# Fitting a nanobody to a Megamonas restriction endonuclease

This site on a Megamonas restriction endonuclease mixes exposed aromatic and aliphatic side chains with acids and bases. A binder must cover the oily surface without burying charges or polar groups that lack partners.

Target sequence: MKTYIECKYWNSNKTIGREEIQKLAGAAMMDGVKNAIFITTSTYNENAFETARALNKNGFNINLWTTKDLLAFINK

Starting nanobody: EVKLVESGGGLVQPGGSLRLSCAASGSIDRLITVGWYRQTPGKQRDLVADIMPGGNKYYGDSVKGRFTISRDNTKNTVYLQMNSLKPEDTAVYYCYGQDLFFNQYWGQGTQVTVSS

The effects described here come from predicted structures rather than experiments, and real binding may differ. Numbering runs sequentially along each chain, not by an antibody scheme. Mutations are always in the binder, and each variant is compared with the parent, the best design so far.

## CDR2 and CDR3

Problem: Does the binder bind better with G to D at position 55, Y to I at 59 and L to I at 100?

Solution: No, it is predicted to bind far worse. G55 only grazes target D69, and neither D55 nor either residue at 59 makes a steady contact. I100 keeps target F73 and adds W65, but the pose shifts. Binder M52 trades target W65 for F49 and R53, and binder N56 gains a hydrogen bond to target E46. Binder I32 loses its packing on target I37 and its backbone hydrogen bond to W65, perhaps the costlier change.

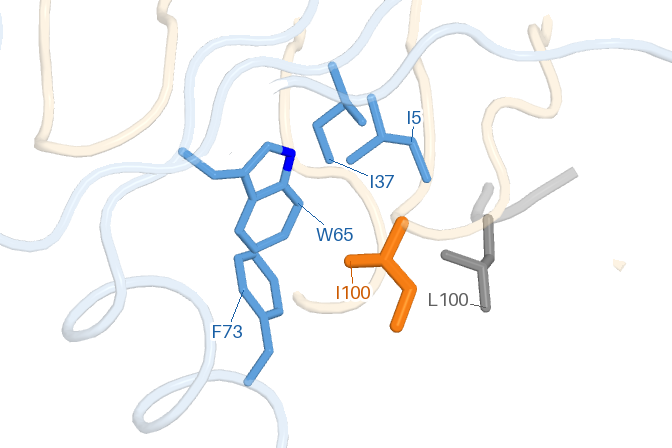
L to I at 100, with the old side chain gray, the new one orange, and target I37, W65 and F73 blue. Each close-up shows one of several predicted models, with close polar atoms joined by dashes; the text follows the consensus of the predictions, so the two can differ.

Problem: Do G to N at position 54, Q to S at 98 and F to S at 102 leave binding better or worse?

Solution: Far worse, by prediction, with no reliable pose. In the parent, G54's backbone hydrogen-bonds to target D69, Q98 hydrogen-bonds to target N61, and F102 covers target T3, N35, A36 and I37. Serines may be too short to replace the latter two.

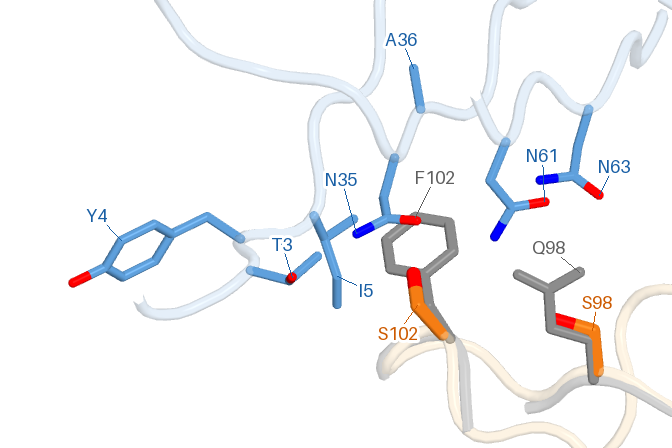
F to S at 102 and Q to S at 98, overlaid on the parent's pose near target T3, N35 and N61.

Problem: Could D to S at position 29 and P to S at 53 tighten the hold?

Solution: No, a much looser hold is expected, and the pose is uncertain. D29 lies against target K76, with a backbone hydrogen bond, while binder P53 rests on target W65, D69 and F73. Losing proline's rigid, nonpolar ring is a plausible cost.

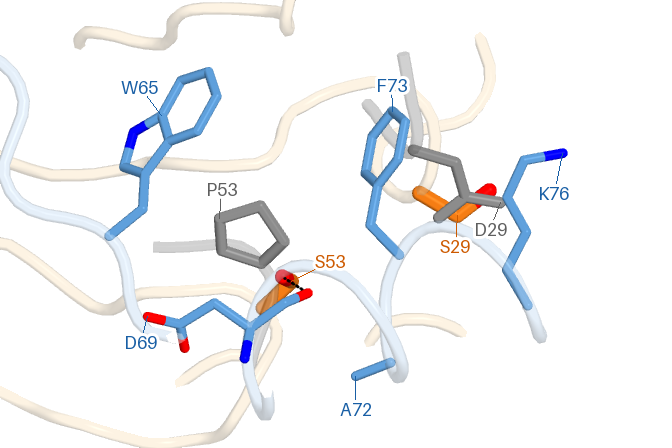
P to S at 53 and D to S at 29, near target W65, F73 and K76.

Problem: Is the variant with G to H at position 54 and Y to K at 58 going to bind worse?

Solution: Yes, far worse in the model, which cannot place it confidently. Histidine may crowd the backbone's approach to target D69. Y58 lies on target F49 and R53, where lysine would bring like charges together.

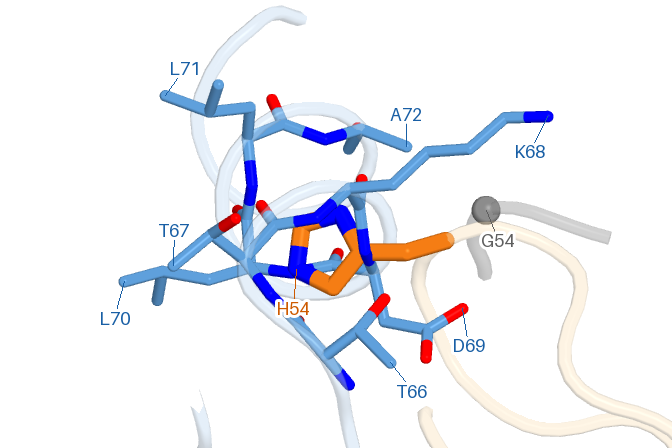
G to H at 54, overlaid on the parent's pose near target K68 and D69.

Problem: Could M to L at position 52, Q to F at 98 and F to Y at 102 weaken the interaction?

Solution: Yes, it is predicted to weaken greatly, with no dependable pose. Branched leucine may fit target W65 and D69 less well than flexible M52. Phenylalanine cannot reproduce Q98's hydrogen bond, and Y102 adds a hydroxyl to accommodate.

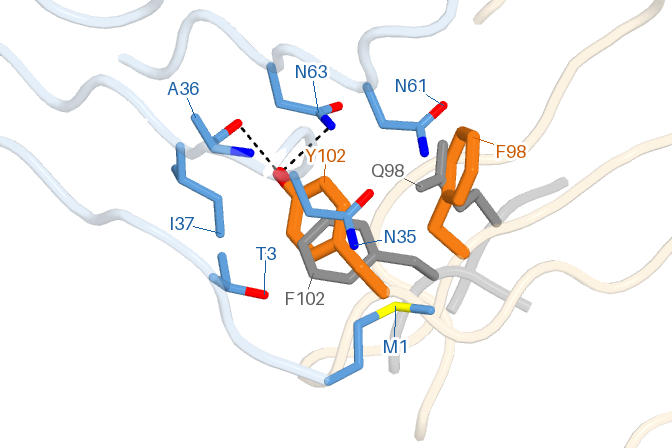
F to Y at 102 and Q to F at 98, near target N35, I37 and N61.

## Around target W65 and F73

Problem: Does binding improve with R to K at position 30, I to L at 32 and G to L at 54?

Solution: No, computed binding is far worse and the pose unresolved. R30 only brushes target F73 and K76, but I32 nestles against target I37, N63, W65 and F73. Reshaping I32 or enlarging G54 could disturb that fit.

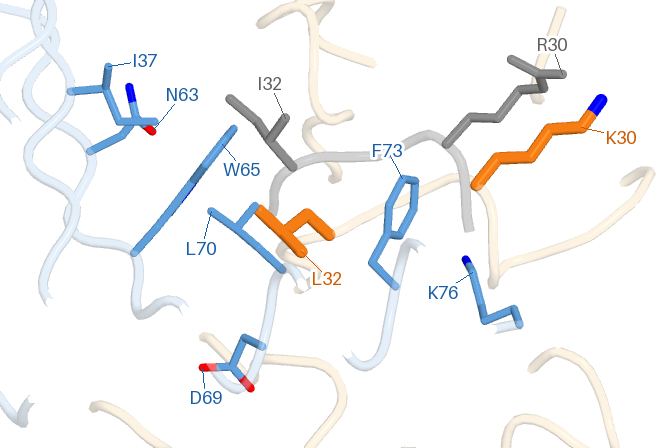
I to L at 32 and R to K at 30, near target I37, W65 and F73.

Problem: Is binding better or worse with L to P at position 31, G to D at 54 and L to R at 100?

Solution: Far worse is the prediction, without a settled pose. L31 hardly meets target F73, though proline could bend the loop. D54 would approach the acidic target D69, and R100 puts a charge where leucine covers target F73.

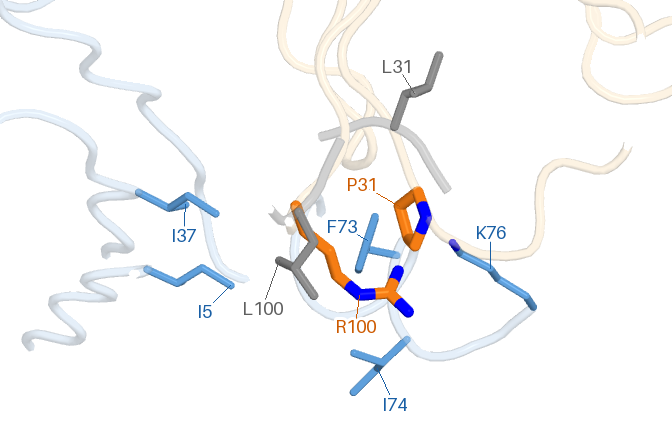
L to R at 100 and L to P at 31, overlaid on the parent's pose near target I37 and F73.

Problem: Could G to L at position 54 and L to Y at 100 give a tighter hold?

Solution: No, the modelled hold is much looser, with no trustworthy pose. Both add bulk, beside target D69 and F73 respectively, where there may be little room.

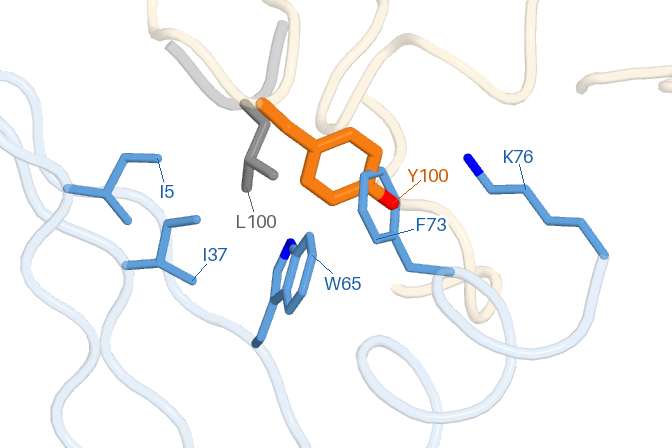
L to Y at 100, overlaid on the parent's pose near target W65 and F73.

Problem: Will P to K at position 53 and F to Y at 101 make binding worse?

Solution: Yes, far worse as predicted, and the placement is unclear. F101 has no steady contact, so suspicion falls on losing proline from target W65 and F73, as in the earlier serine variant.

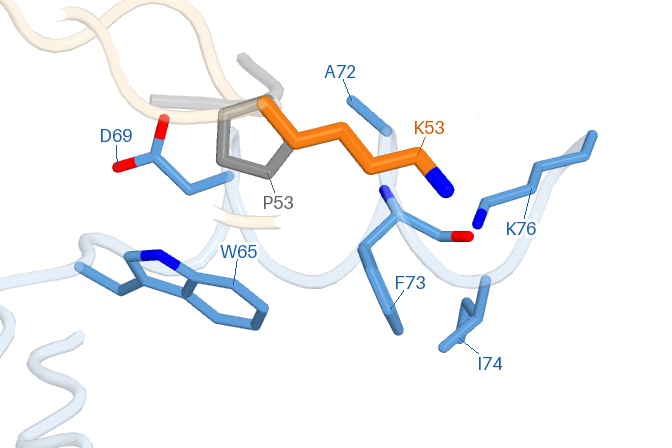
P to K at 53, overlaid on the parent's pose near target W65, D69 and F73.

## Between target D69 and F49

Problem: Could G to Y at position 54 and Y to R at 58 weaken the interaction?

Solution: Yes, severe weakening is expected, with no firm pose. Arginine would face target R53. Every replacement of G54 has also fared badly, suggesting that the turn beside target D69 needs glycine, though none is tested alone.

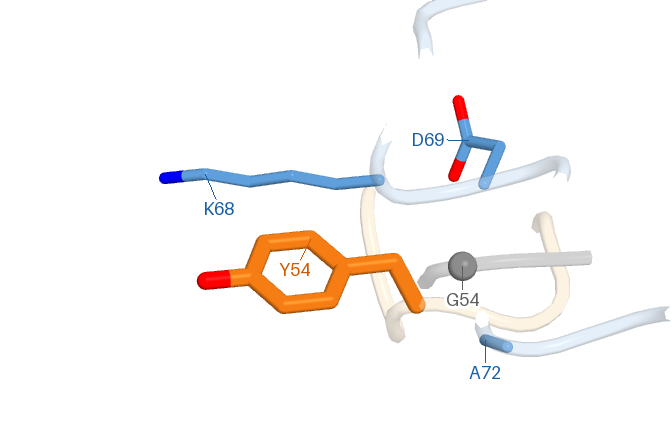
G to Y at 54, near target K68, D69 and A72.

Problem: Does the binder bind better with T to Y at position 33 and N to K at 56?

Solution: No, far worse in the model, and no clear pose emerges. T33 skims target N63, and N56 skims target F49, L64 and D69. These light contacts explain little, though larger residues may not fit.

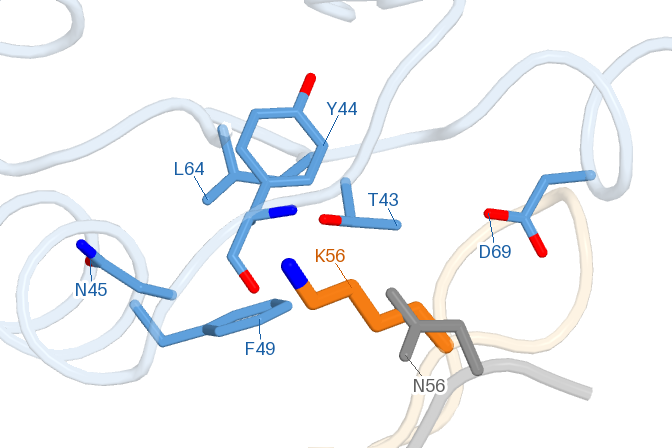
N to K at 56, overlaid on the parent's pose near target F49, L64 and D69.

Problem: Do N to S at position 56, Y to S at 58 and Q to E at 98 leave binding better or worse?

Solution: Predicted binding is far worse, with the pose in doubt. S58 offers target F49 and R53 neither a ring nor a charge, and E98 charges the partner of target N61. Either change, or shortening N56, could contribute.

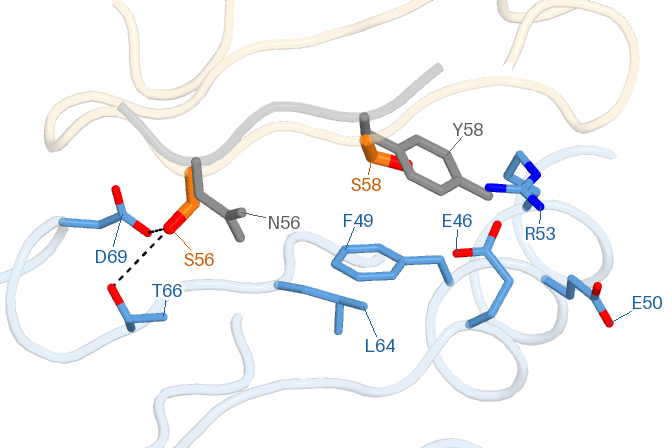
Y to S at 58 and N to S at 56, near target F49, R53 and L64.

## The edge at target K76

Problem: Could R to N at position 30 and L to I at 100 tighten the hold?

Solution: Yes, a tighter hold is predicted, and this variant becomes the parent. The contacts do not show why: N30 still grazes target F73 and K76, and I100 still rests on target F73. Removing a positive charge near target K76 may help. I100 also appears in the first variant, so that loss probably owes more to its companions.

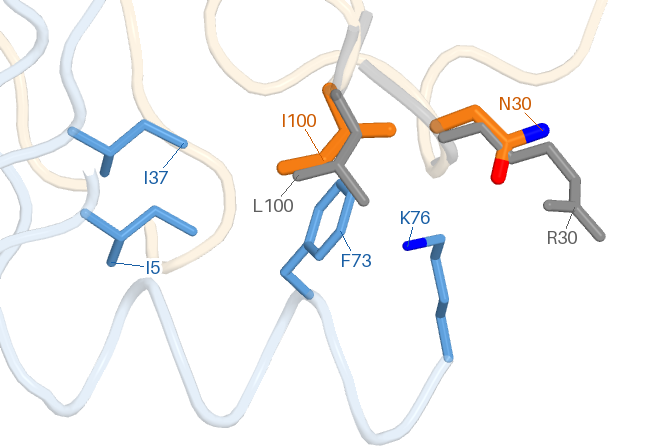
L to I at 100 and R to N at 30, near target F73 and K76.

Problem: Is the variant with D to F at position 29 and N to Q at 30 going to bind worse?

Solution: Yes, computed binding is far worse, with no convincing pose. D29 leans on target K76 and N30 brushes it, so larger side chains may suit this edge poorly.

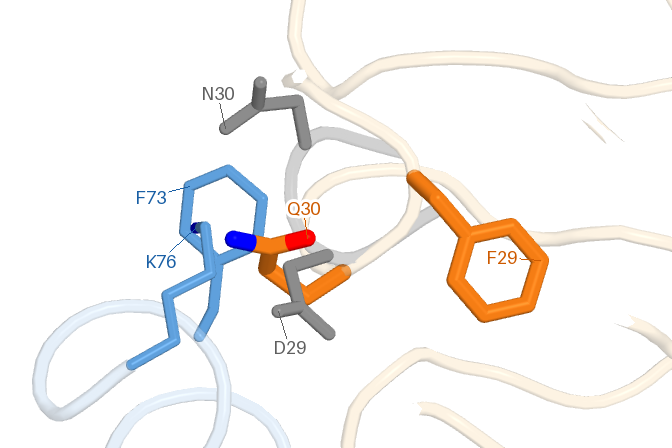
N to Q at 30 and D to F at 29, overlaid on the parent's pose near target F73 and K76.

Problem: Could D to Y at position 29 and Q to E at 98 weaken the interaction?

Solution: Yes, a large weakening is predicted. Y29 still lies against target K76 and E98 still hydrogen-bonds to target N61, so the contacts leave the loss unexplained.

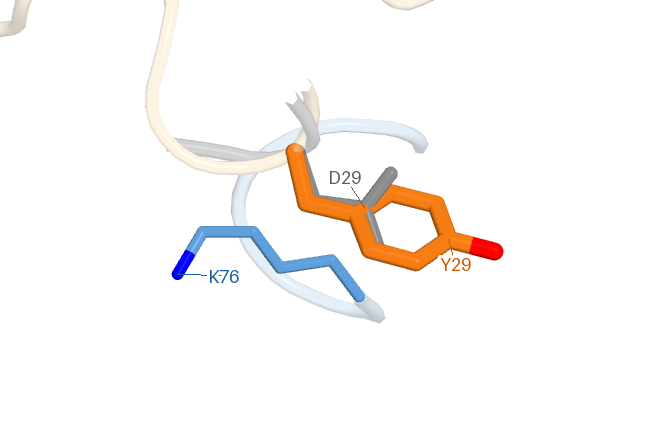
D to Y at 29, beside target K76.

## Target R53 and the flanking contacts

Problem: Does binding improve with D to S at position 29, L to F at 31 and Y to D at 58?

Solution: Yes, predicted binding is better, and all three mutations pass to the new parent. S29 keeps target K76, and F31, like leucine, just grazes target F73. D58 retains packing on target F49 and R53 and adds a salt bridge to R53, despite the like charge of target E46 nearby. Binder M52 gains packing on target N63, G55's backbone hydrogen-bonds to target D69, and N56 hydrogen-bonds to target L64's backbone. The salt bridge is a plausible contributor, but no variant isolates it.

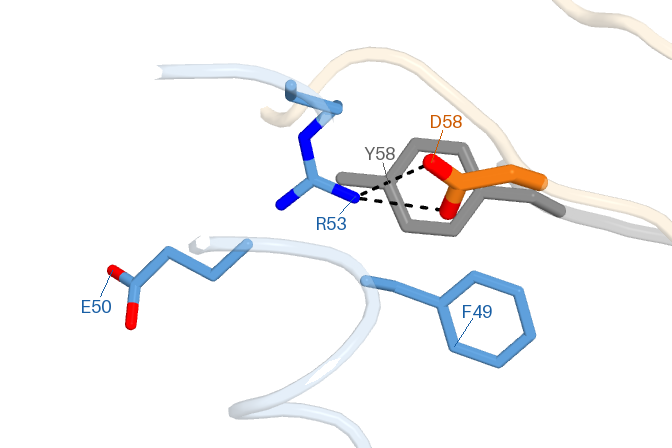
Y to D at 58, near target F49, E50 and R53.

Problem: Is binding better or worse with D to R at position 58 and F to R at 102?

Solution: Far worse, by prediction, with no secure pose. R58 would repel target R53 instead of pairing with it, and R102 replaces the ring covering target M1, T3, N35 and I37.

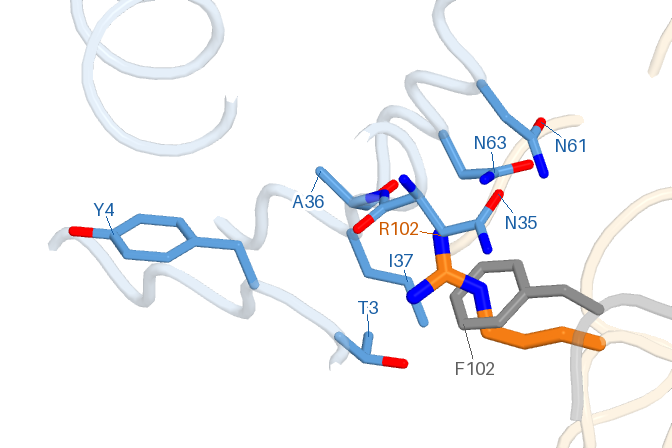
F to R at 102, overlaid on the parent's pose near target T3, N35 and I37.

Problem: Could D to E at position 58 and F to K at 101 give a tighter hold?

Solution: No, a far looser hold is expected, and the pose is undefined. Glutamate keeps the charge but may overreach target R53. Alternatively, lysine may unsettle CDR3, although F101 only skims target M1.

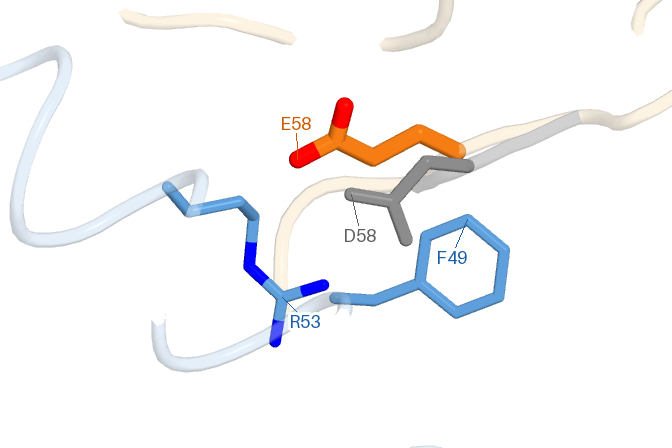
D to E at 58, overlaid on the parent's pose near target F49 and R53.

## What the target wants

The best design carries S29, N30, F31, D58 and I100. It has a confidently modelled interface and is predicted to bind far better than the start.

Final nanobody: EVKLVESGGGLVQPGGSLRLSCAASGSISNFITVGWYRQTPGKQRDLVADIMPGGNKDYGDSVKGRFTISRDNTKNTVYLQMNSLKPEDTAVYYCYGQDIFFNQYWGQGTQVTVSS

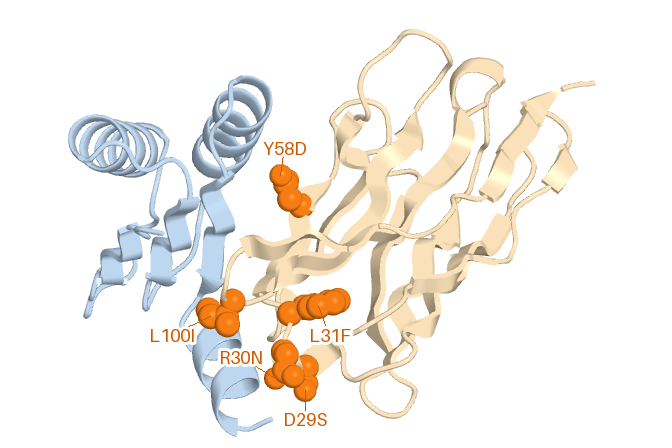
The final complex, with the target pale blue, the binder pale orange and side chains that differ from the start as orange spheres.

The predictions favor a nonpolar center, with binder I32, M52, P53 and I100 covering the patch formed by target I37, W65 and F73, and binder F102 on target M1, T3, N35 and I37. Around it, the backbones of binder G54, G55 and N56 hydrogen-bond to target D69, and neutral Q98 bonds to target N61 and N63. At the edges, they favor small polar residues at 29 and 30 beside target K76, and aspartate at 58 facing target R53. The framework adds salt bridges from binder D61 to target R53 and from binder K64 to target E46.

Because every variant combines mutations, the warnings are inferences. The predictions discourage replacing P53, G54 or F102, putting an aromatic ring at 29, and placing a positive charge at 58 or 100.